Side-chain changes in a minibinder against formylmethanofuran dehydrogenase

This site on formylmethanofuran dehydrogenase from Syntrophoarchaeum mixes oily and charged side chains on a set of helices and nearby loops. The chemical problem is to cover nonpolar surface while leaving each charged group either a partner or access to water. The binder considered here is an 86-residue minibinder.

Target sequence: MEEYIARRLKGLEVGEEEREWLERAVDFHGHLCGGLIIGVRMGLLGLKELGVRRAKGEELLAIVENDTCAADGIQVVTGCTFGKGNFIFRDWGKMAATFYDRNKKRGVRISISPEALEKMREFREMIHKLLKEKGNLPFEEVFEEVRRELSGSNLEKKMEKTLLEMEDDKLFDVREVEIEAPAKARMFASVICEECGEAVMEPRARLKLGKIVCIPCLEG

Starting binder sequence: GRPFTWLDAFIYEQMFIIAQLVYREHPPDVDPAIFRALERAYFDYAEANYPREKNPDDPEILAAFEVALAEYKRQMEEFILRYIAQ

All structures and outcomes below are computed predictions, untested by experiment. Each candidate makes one or two changes to the binder and is compared with the baseline, the best design up to that point.

1. What do E13S and P28E do to the starting binder? Prediction: The pair is expected to strengthen binding, and it becomes the baseline. Neither position 13, in helix 1, nor position 28, in a loop, keeps a steady contact with the target before or after. Elsewhere, binder W6 now meets target L155 and M159, and binder F10 reaches L155. Any benefit seems indirect and cannot be assigned to either change alone.

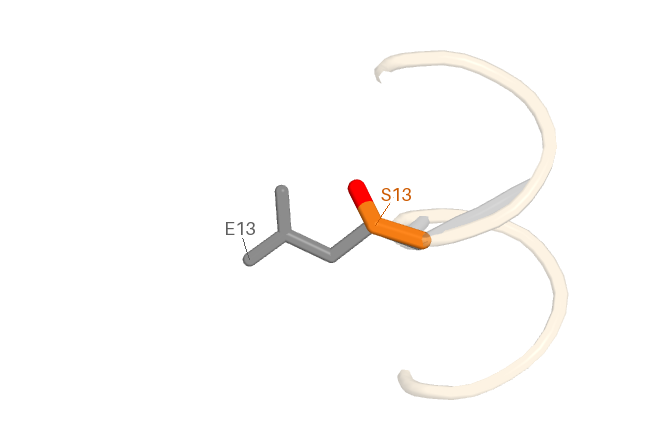
E13S, with the old binder laid onto the new pose, shows the old side chain in gray and the new in orange, while target residues, blue in other close-ups, are too distant to be drawn. Dashes in these pictures mark polar contacts in a single prediction; the discussion ignores those that don't recur across predictions.

2. How does the binder fare with L81A and I84Q in helix 3? Prediction: It is far less likely to bind, by the model, so the baseline stands. Binder L81 rests against target N136, and binder I84 against target L131 and K132, whereas the candidate cannot be placed reliably. Lost nonpolar contact is a plausible cause, though the two changes are not separated.

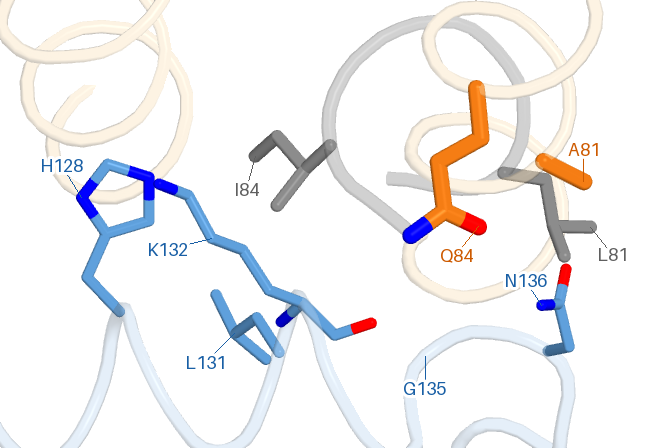
L81A and I84Q, laid onto the earlier pose, beside target H128, L131, K132, G135 and N136.

3. What follows from K73R, which exchanges one positive side chain for another? Prediction: Modelled binding is much weaker, and lysine stays. Binder K73 lies against target F139 and forms a salt bridge with target E140. With arginine, no dependable pose emerges. Since the charge is unchanged, the broader tip of arginine may be the difficulty.

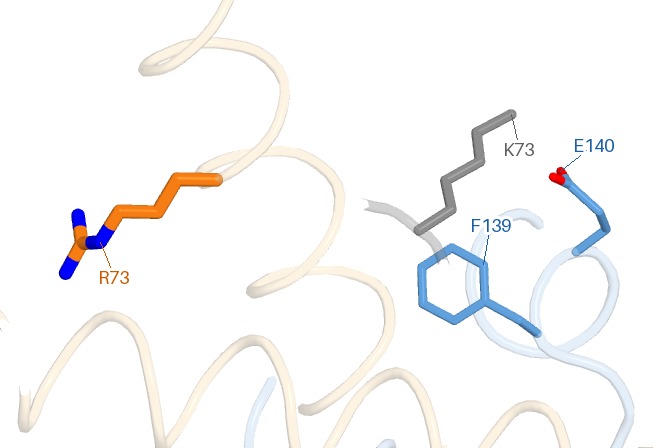
K73R, laid onto the earlier pose, beside target F139 and E140.

4. What is the effect of I18F in helix 1? Prediction: The change is predicted to weaken binding greatly and is dropped. Binder I18 sits among target R124, I127 and H128, while the phenylalanine candidate has no reliable placement. A rigid ring probably fits this space less well than a compact, branched chain.

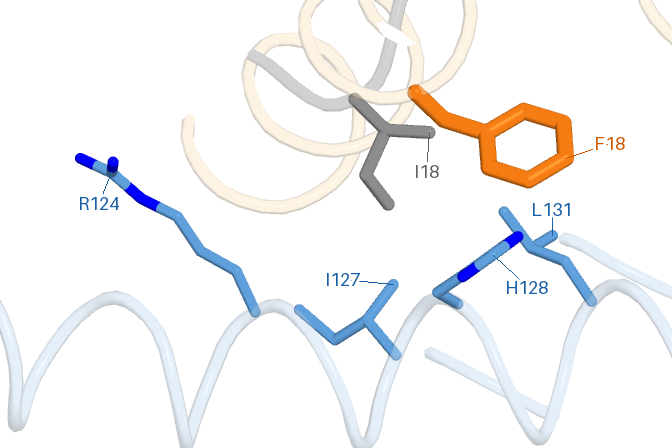
I18F with target R124, I127, H128 and L131.

5. How do two new charges, W6R and I18D, affect the design? Prediction: The candidate is expected to bind far more weakly, and neither is kept. In the baseline, binder W6 covers target L155, E156 and M159 and hydrogen-bonds to E156, while binder I18 lies against target R124, I127 and H128. The candidate's pose is uncertain. Burying charge on nonpolar surface is costly, which could apply at either position.

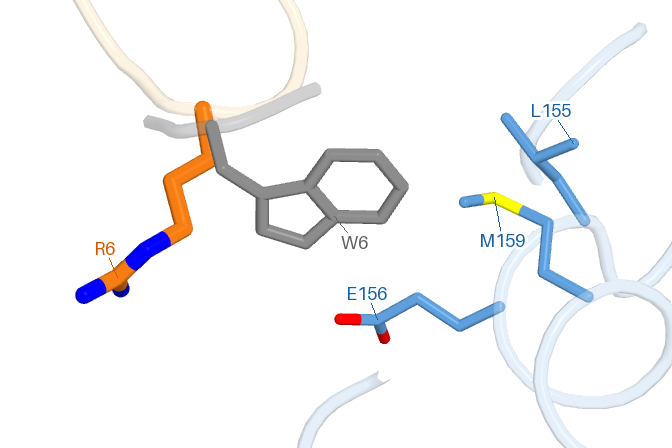
W6R, laid onto the earlier pose, beside target L155, E156 and M159.

6. What happens with L21E, further along helix 1? Prediction: It is predicted to strengthen binding and joins the baseline. Binder L21 only grazes target R124, whereas E21 forms a salt bridge with it. The likely gain is a charge pair obtained at little cost in nonpolar contact.

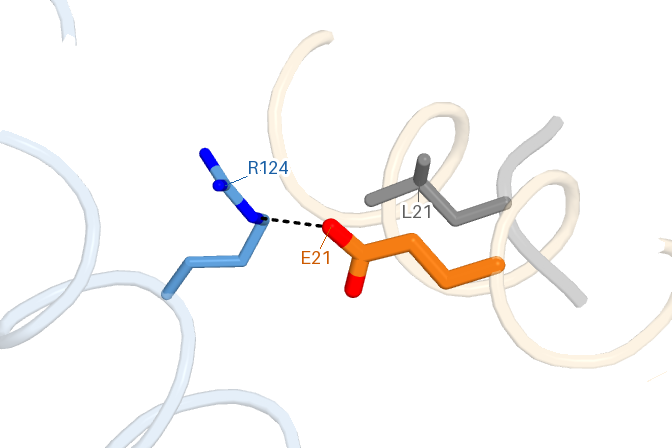
L21E with target R124.

7. What comes of placing two glutamines in helix 3, E77Q and L81Q? Prediction: This candidate is more likely to bind, by the model, and both changes carry forward. Binder Q77, like E77, touches target F139 and hydrogen-bonds to its backbone. Binder Q81 merely brushes target G135, N136 and L137, where leucine rested on N136. Binder I18 gains contact with target L131, and binder R52 with target D91. Binder T5 loses its hydrogen bond to target R147, and binder M15 its contact with target F143. These mixed shifts do not single out a cause.

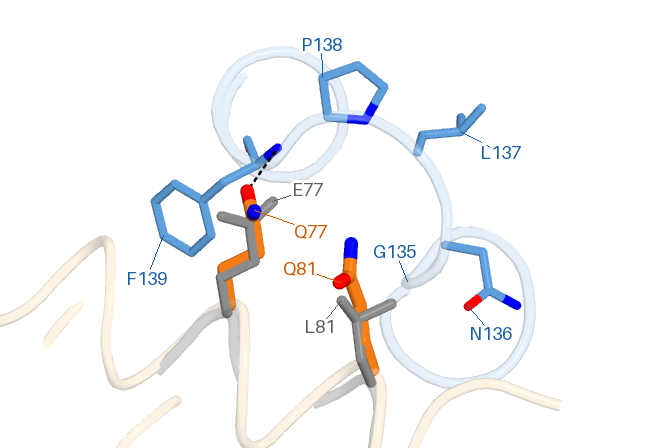
E77Q and L81Q with target G135, N136, L137, P138 and F139.

8. How does a candidate with Y12L and Q81R compare? Prediction: It is expected to bind more weakly, leaving the baseline in place. Binder Y12 touches both target F139 and F143, but L12 reaches only F143. Binder R81, like glutamine, skims the nearby target loop, and binder R52 no longer lies against target D91. Losing a ring that spans two phenylalanines may matter, though that change is not isolated.

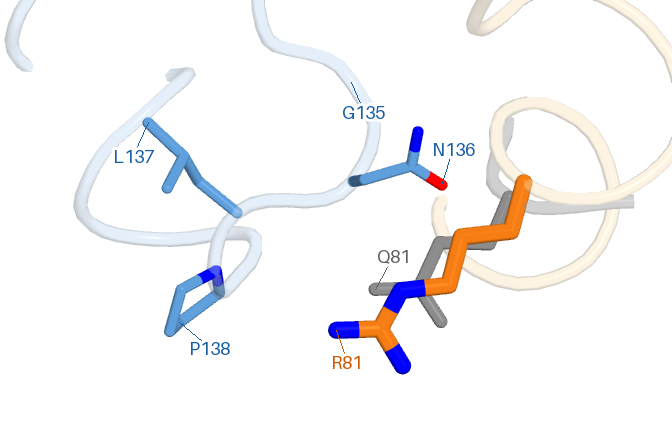
Q81R with target G135, N136, L137 and P138.

9. What do F10Y and Q81S do together? Prediction: They weaken computed binding and are set aside. Binder F10 contacts target M120, F123, L150 and L155, of which Y10 here keeps only the leucines. Binder S81 hardly meets the target. Among other shifts, binder Q77 loses its hydrogen bond to target F139, and binder E21 gains a salt bridge with target R121. A hydroxyl may be unwelcome in the oily patch, but serine could also contribute.

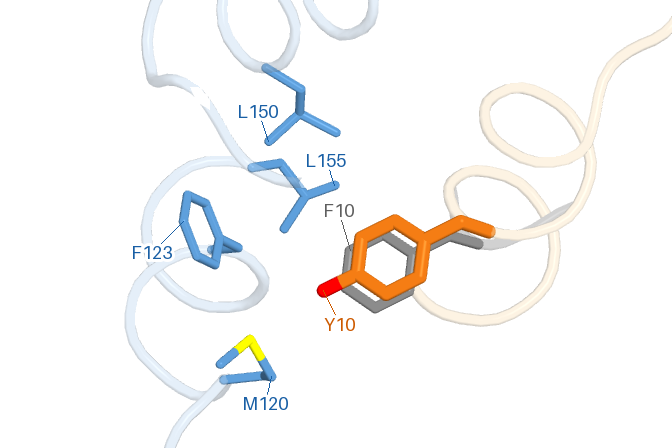
F10Y with target M120, F123, L150 and L155.

10. What about F10D on its own? Prediction: The model makes binding far less likely, so F10 remains. Aspartate gives up the ring's contacts with target M120, L150 and L155 and scarcely reaches F123. Binder Y50 also lets go of target D67 and hydrogen-bonds to target D91. A short, charged side chain presumably cannot cover the patch that phenylalanine fills.

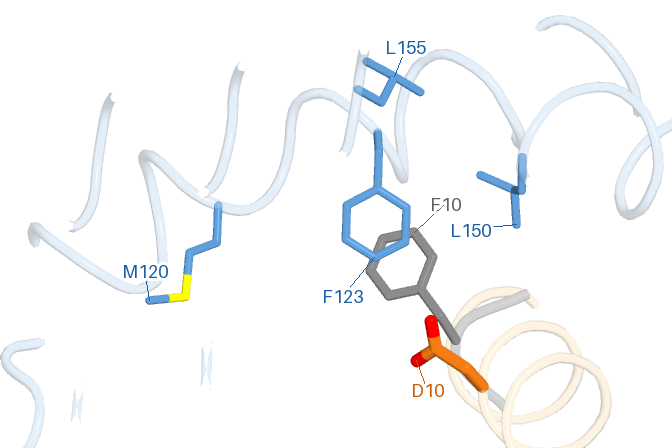
F10D with target M120, F123, L150 and L155.

11. Where do I17L and E21I leave the design? Prediction: It is predicted to bind more weakly, and the baseline holds. Binder L17 touches target R124 as isoleucine does. Binder I21 also touches R124 but cannot form the salt bridge, and binder Q14 loses its hydrogen bond to the same arginine. This suggests, in line with candidate 6, that R124 is better served when it has polar partners.

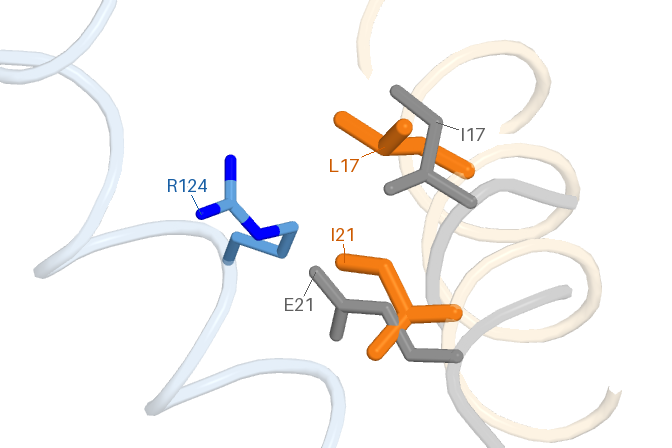
I17L and E21I with target R124.

12. What results from Y12F and I84V, each removing one small group? Prediction: Weaker binding is expected, and neither is adopted. Binder F12 still meets target F139 and F143, and binder V84 still meets target L131 and K132. Only the distant packing of binder R52 against target D91 disappears, so the contacts do not clearly explain the result.

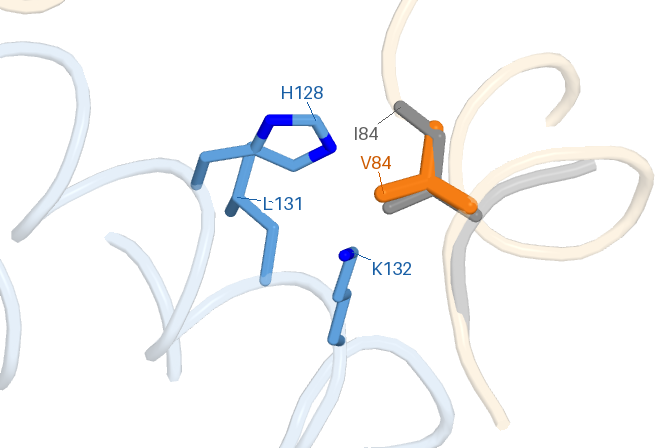
I84V with target H128, L131 and K132.

13. How does the binder respond to L7H with F10Y? Prediction: The pair is predicted to weaken binding sharply and is not kept. Binder L7 lies along target R147 and L150, while H7 retains only L150. This time binder Y10 keeps all of phenylalanine's partners, but binder W6, Y50 and R52 lose packing against target M159, D67 and D91, respectively. Added polarity on the oily face of helix 1 is a possible cause, with each change's share unknown.

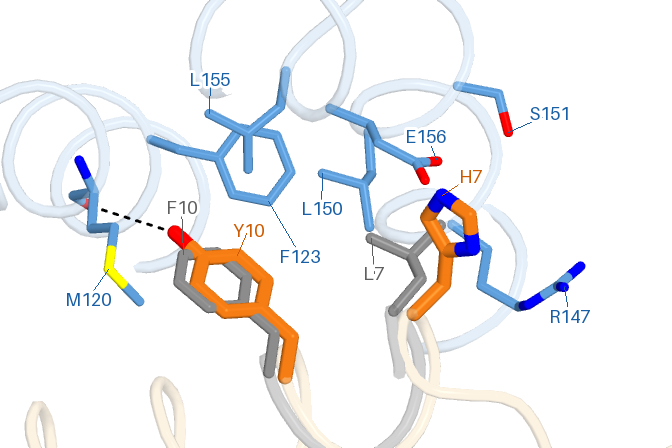
L7H and F10Y with target M120, F123, R147, L150, S151, L155 and E156.

14. What does Y50R do in a binder loop facing two target aspartates? Prediction: The candidate is much less likely to bind, by the model, and tyrosine stays. Binder Y50 rests on target D67 and hydrogen-bonds to it. R50 forms salt bridges with target D67 and D91, yet binder R52 loses its packing against D91, and binder I18 against target L131. The new charge pairs may not repay the lost contacts and the cost of shedding water.

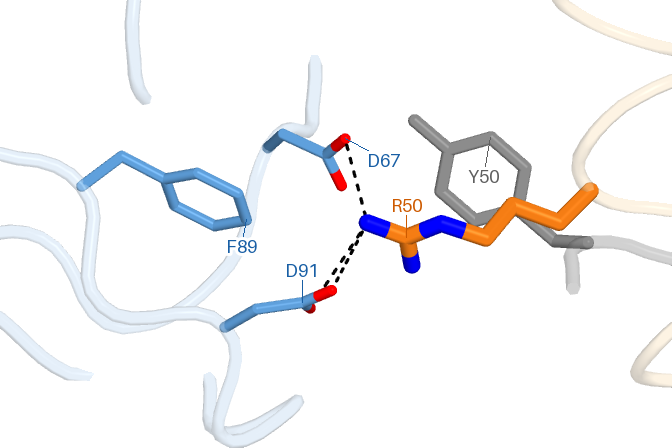
Y50R with target D67, F89 and D91.

15. What is the outcome of Q81T and Q86D, near the binder's C-terminus? Prediction: Modelled binding weakens, so the baseline is unchanged. Binder D86 preserves glutamine's backbone hydrogen bonds to target K132 and N136, and binder T81 remains marginal to the interface. The losses lie elsewhere, including binder I18 against target L131 and the hydrogen bond from binder Q77 to target F139. Contacts at the changed positions offer little explanation.

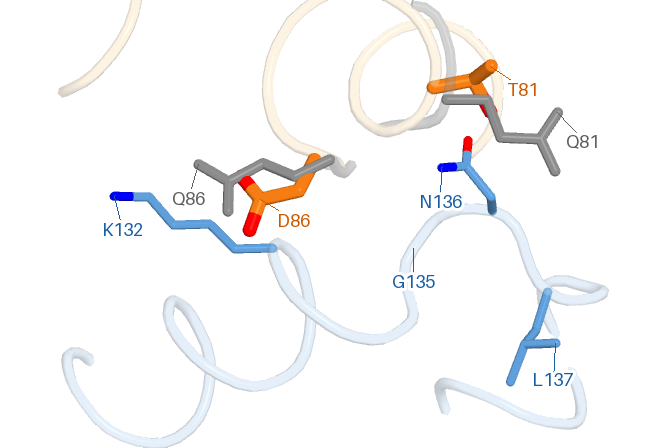
Q81T and Q86D with target K132, G135, N136 and L137.

16. What happens when I18Y accompanies Y50R? Prediction: The binder is expected to bind far more weakly, and both are discarded. Binder Y18 keeps target H128 and L131 but loses R124 and I127, while binder Q14 and I17 also lose interactions with R124. Binder R50 again pairs with both target aspartates. A ring at position 18 may fit poorly, as in candidate 4, but Y50R alone already carries a large penalty.

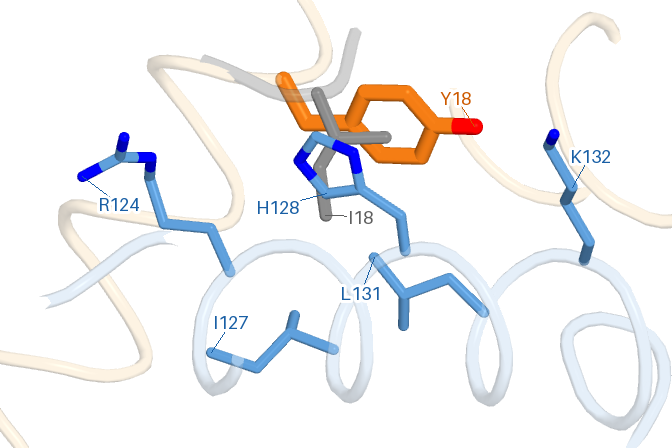
I18Y with target R124, I127, H128, L131 and K132.

17. How does R2A, near the binder's N-terminus, affect the design? Prediction: It is predicted to weaken binding, and arginine is retained. Binder R2 forms a salt bridge with target E144 and lies against target R147, despite their like charges. Alanine makes no lasting contact. The bridge and packing apparently outweigh the repulsion.

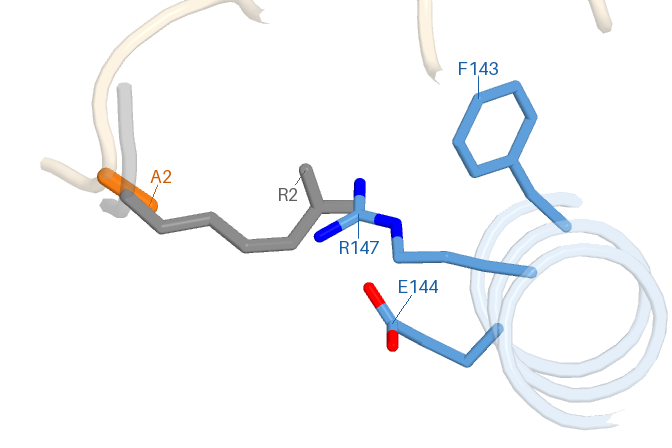
R2A with target F143, E144 and R147.

18. What do I11K and R52M bring? Prediction: Binding becomes far less likely in the model, and the baseline stands. Binder I11 nestles among target F143, V146, R147 and L150, and binder R52 forms a salt bridge with target D91. The candidate has no trustworthy pose. Lysine would put a positive charge in an oily hollow beside an arginine, and methionine cannot form the bridge, so either could be responsible.

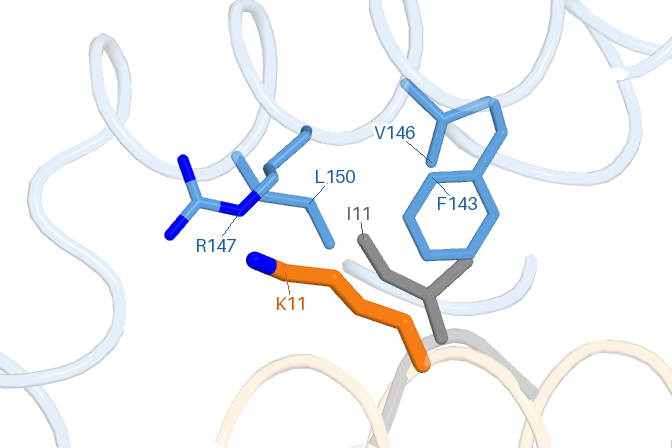
I11K, laid onto the earlier pose, beside target F143, V146, R147 and L150.

The best design overall is candidate 7, which carries E13S, L21E, P28E, E77Q and L81Q. It has a confidently modelled interface and is predicted to bind much more tightly than the starting binder.

Final binder sequence: GRPFTWLDAFIYSQMFIIAQEVYREHPEDVDPAIFRALERAYFDYAEANYPREKNPDDPEILAAFEVALAEYKRQMQEFIQRYIAQ

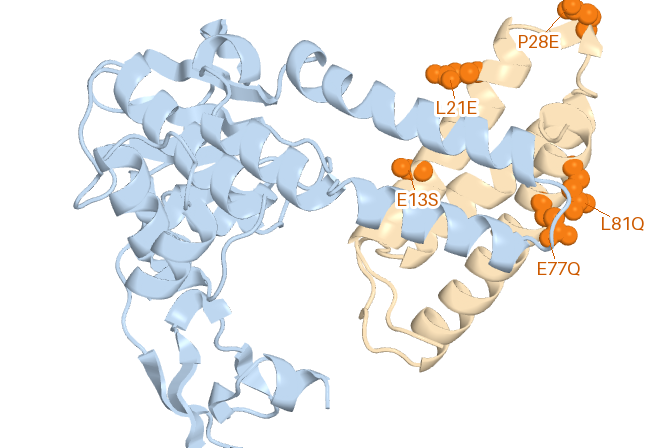
The whole final complex, with the target in pale blue, the binder in pale orange and side chains that differ from the start as orange spheres.

For this target, the predictions favor a nonpolar face on binder helix 1. Aromatic W6 and F10 cover the patch around target M120, F123, L155 and M159, and binder Y12 spans target F139 and F143. Aliphatic side chains suit binder positions 7, 11 and 18. In binder helix 3, the favored arrangement has K73 beside target E140, M76, Q77 and I80 around target F139, and I84 against target L131. Single changes support F10, I18 and K73 most directly, while the others rest on paired changes or contacts alone.

Around this core, the predictions favor particular polar partners: binder E21 for target R124, binder R2 for target E144 and binder Y50 for target D67. Binder D8 and R52 add modelled salt bridges to target R147 and D91. The predictions disfavor charge or added polarity on the oily face, rings at position 18, and arginine at positions 50 and 73, even though opposite charges lie within reach.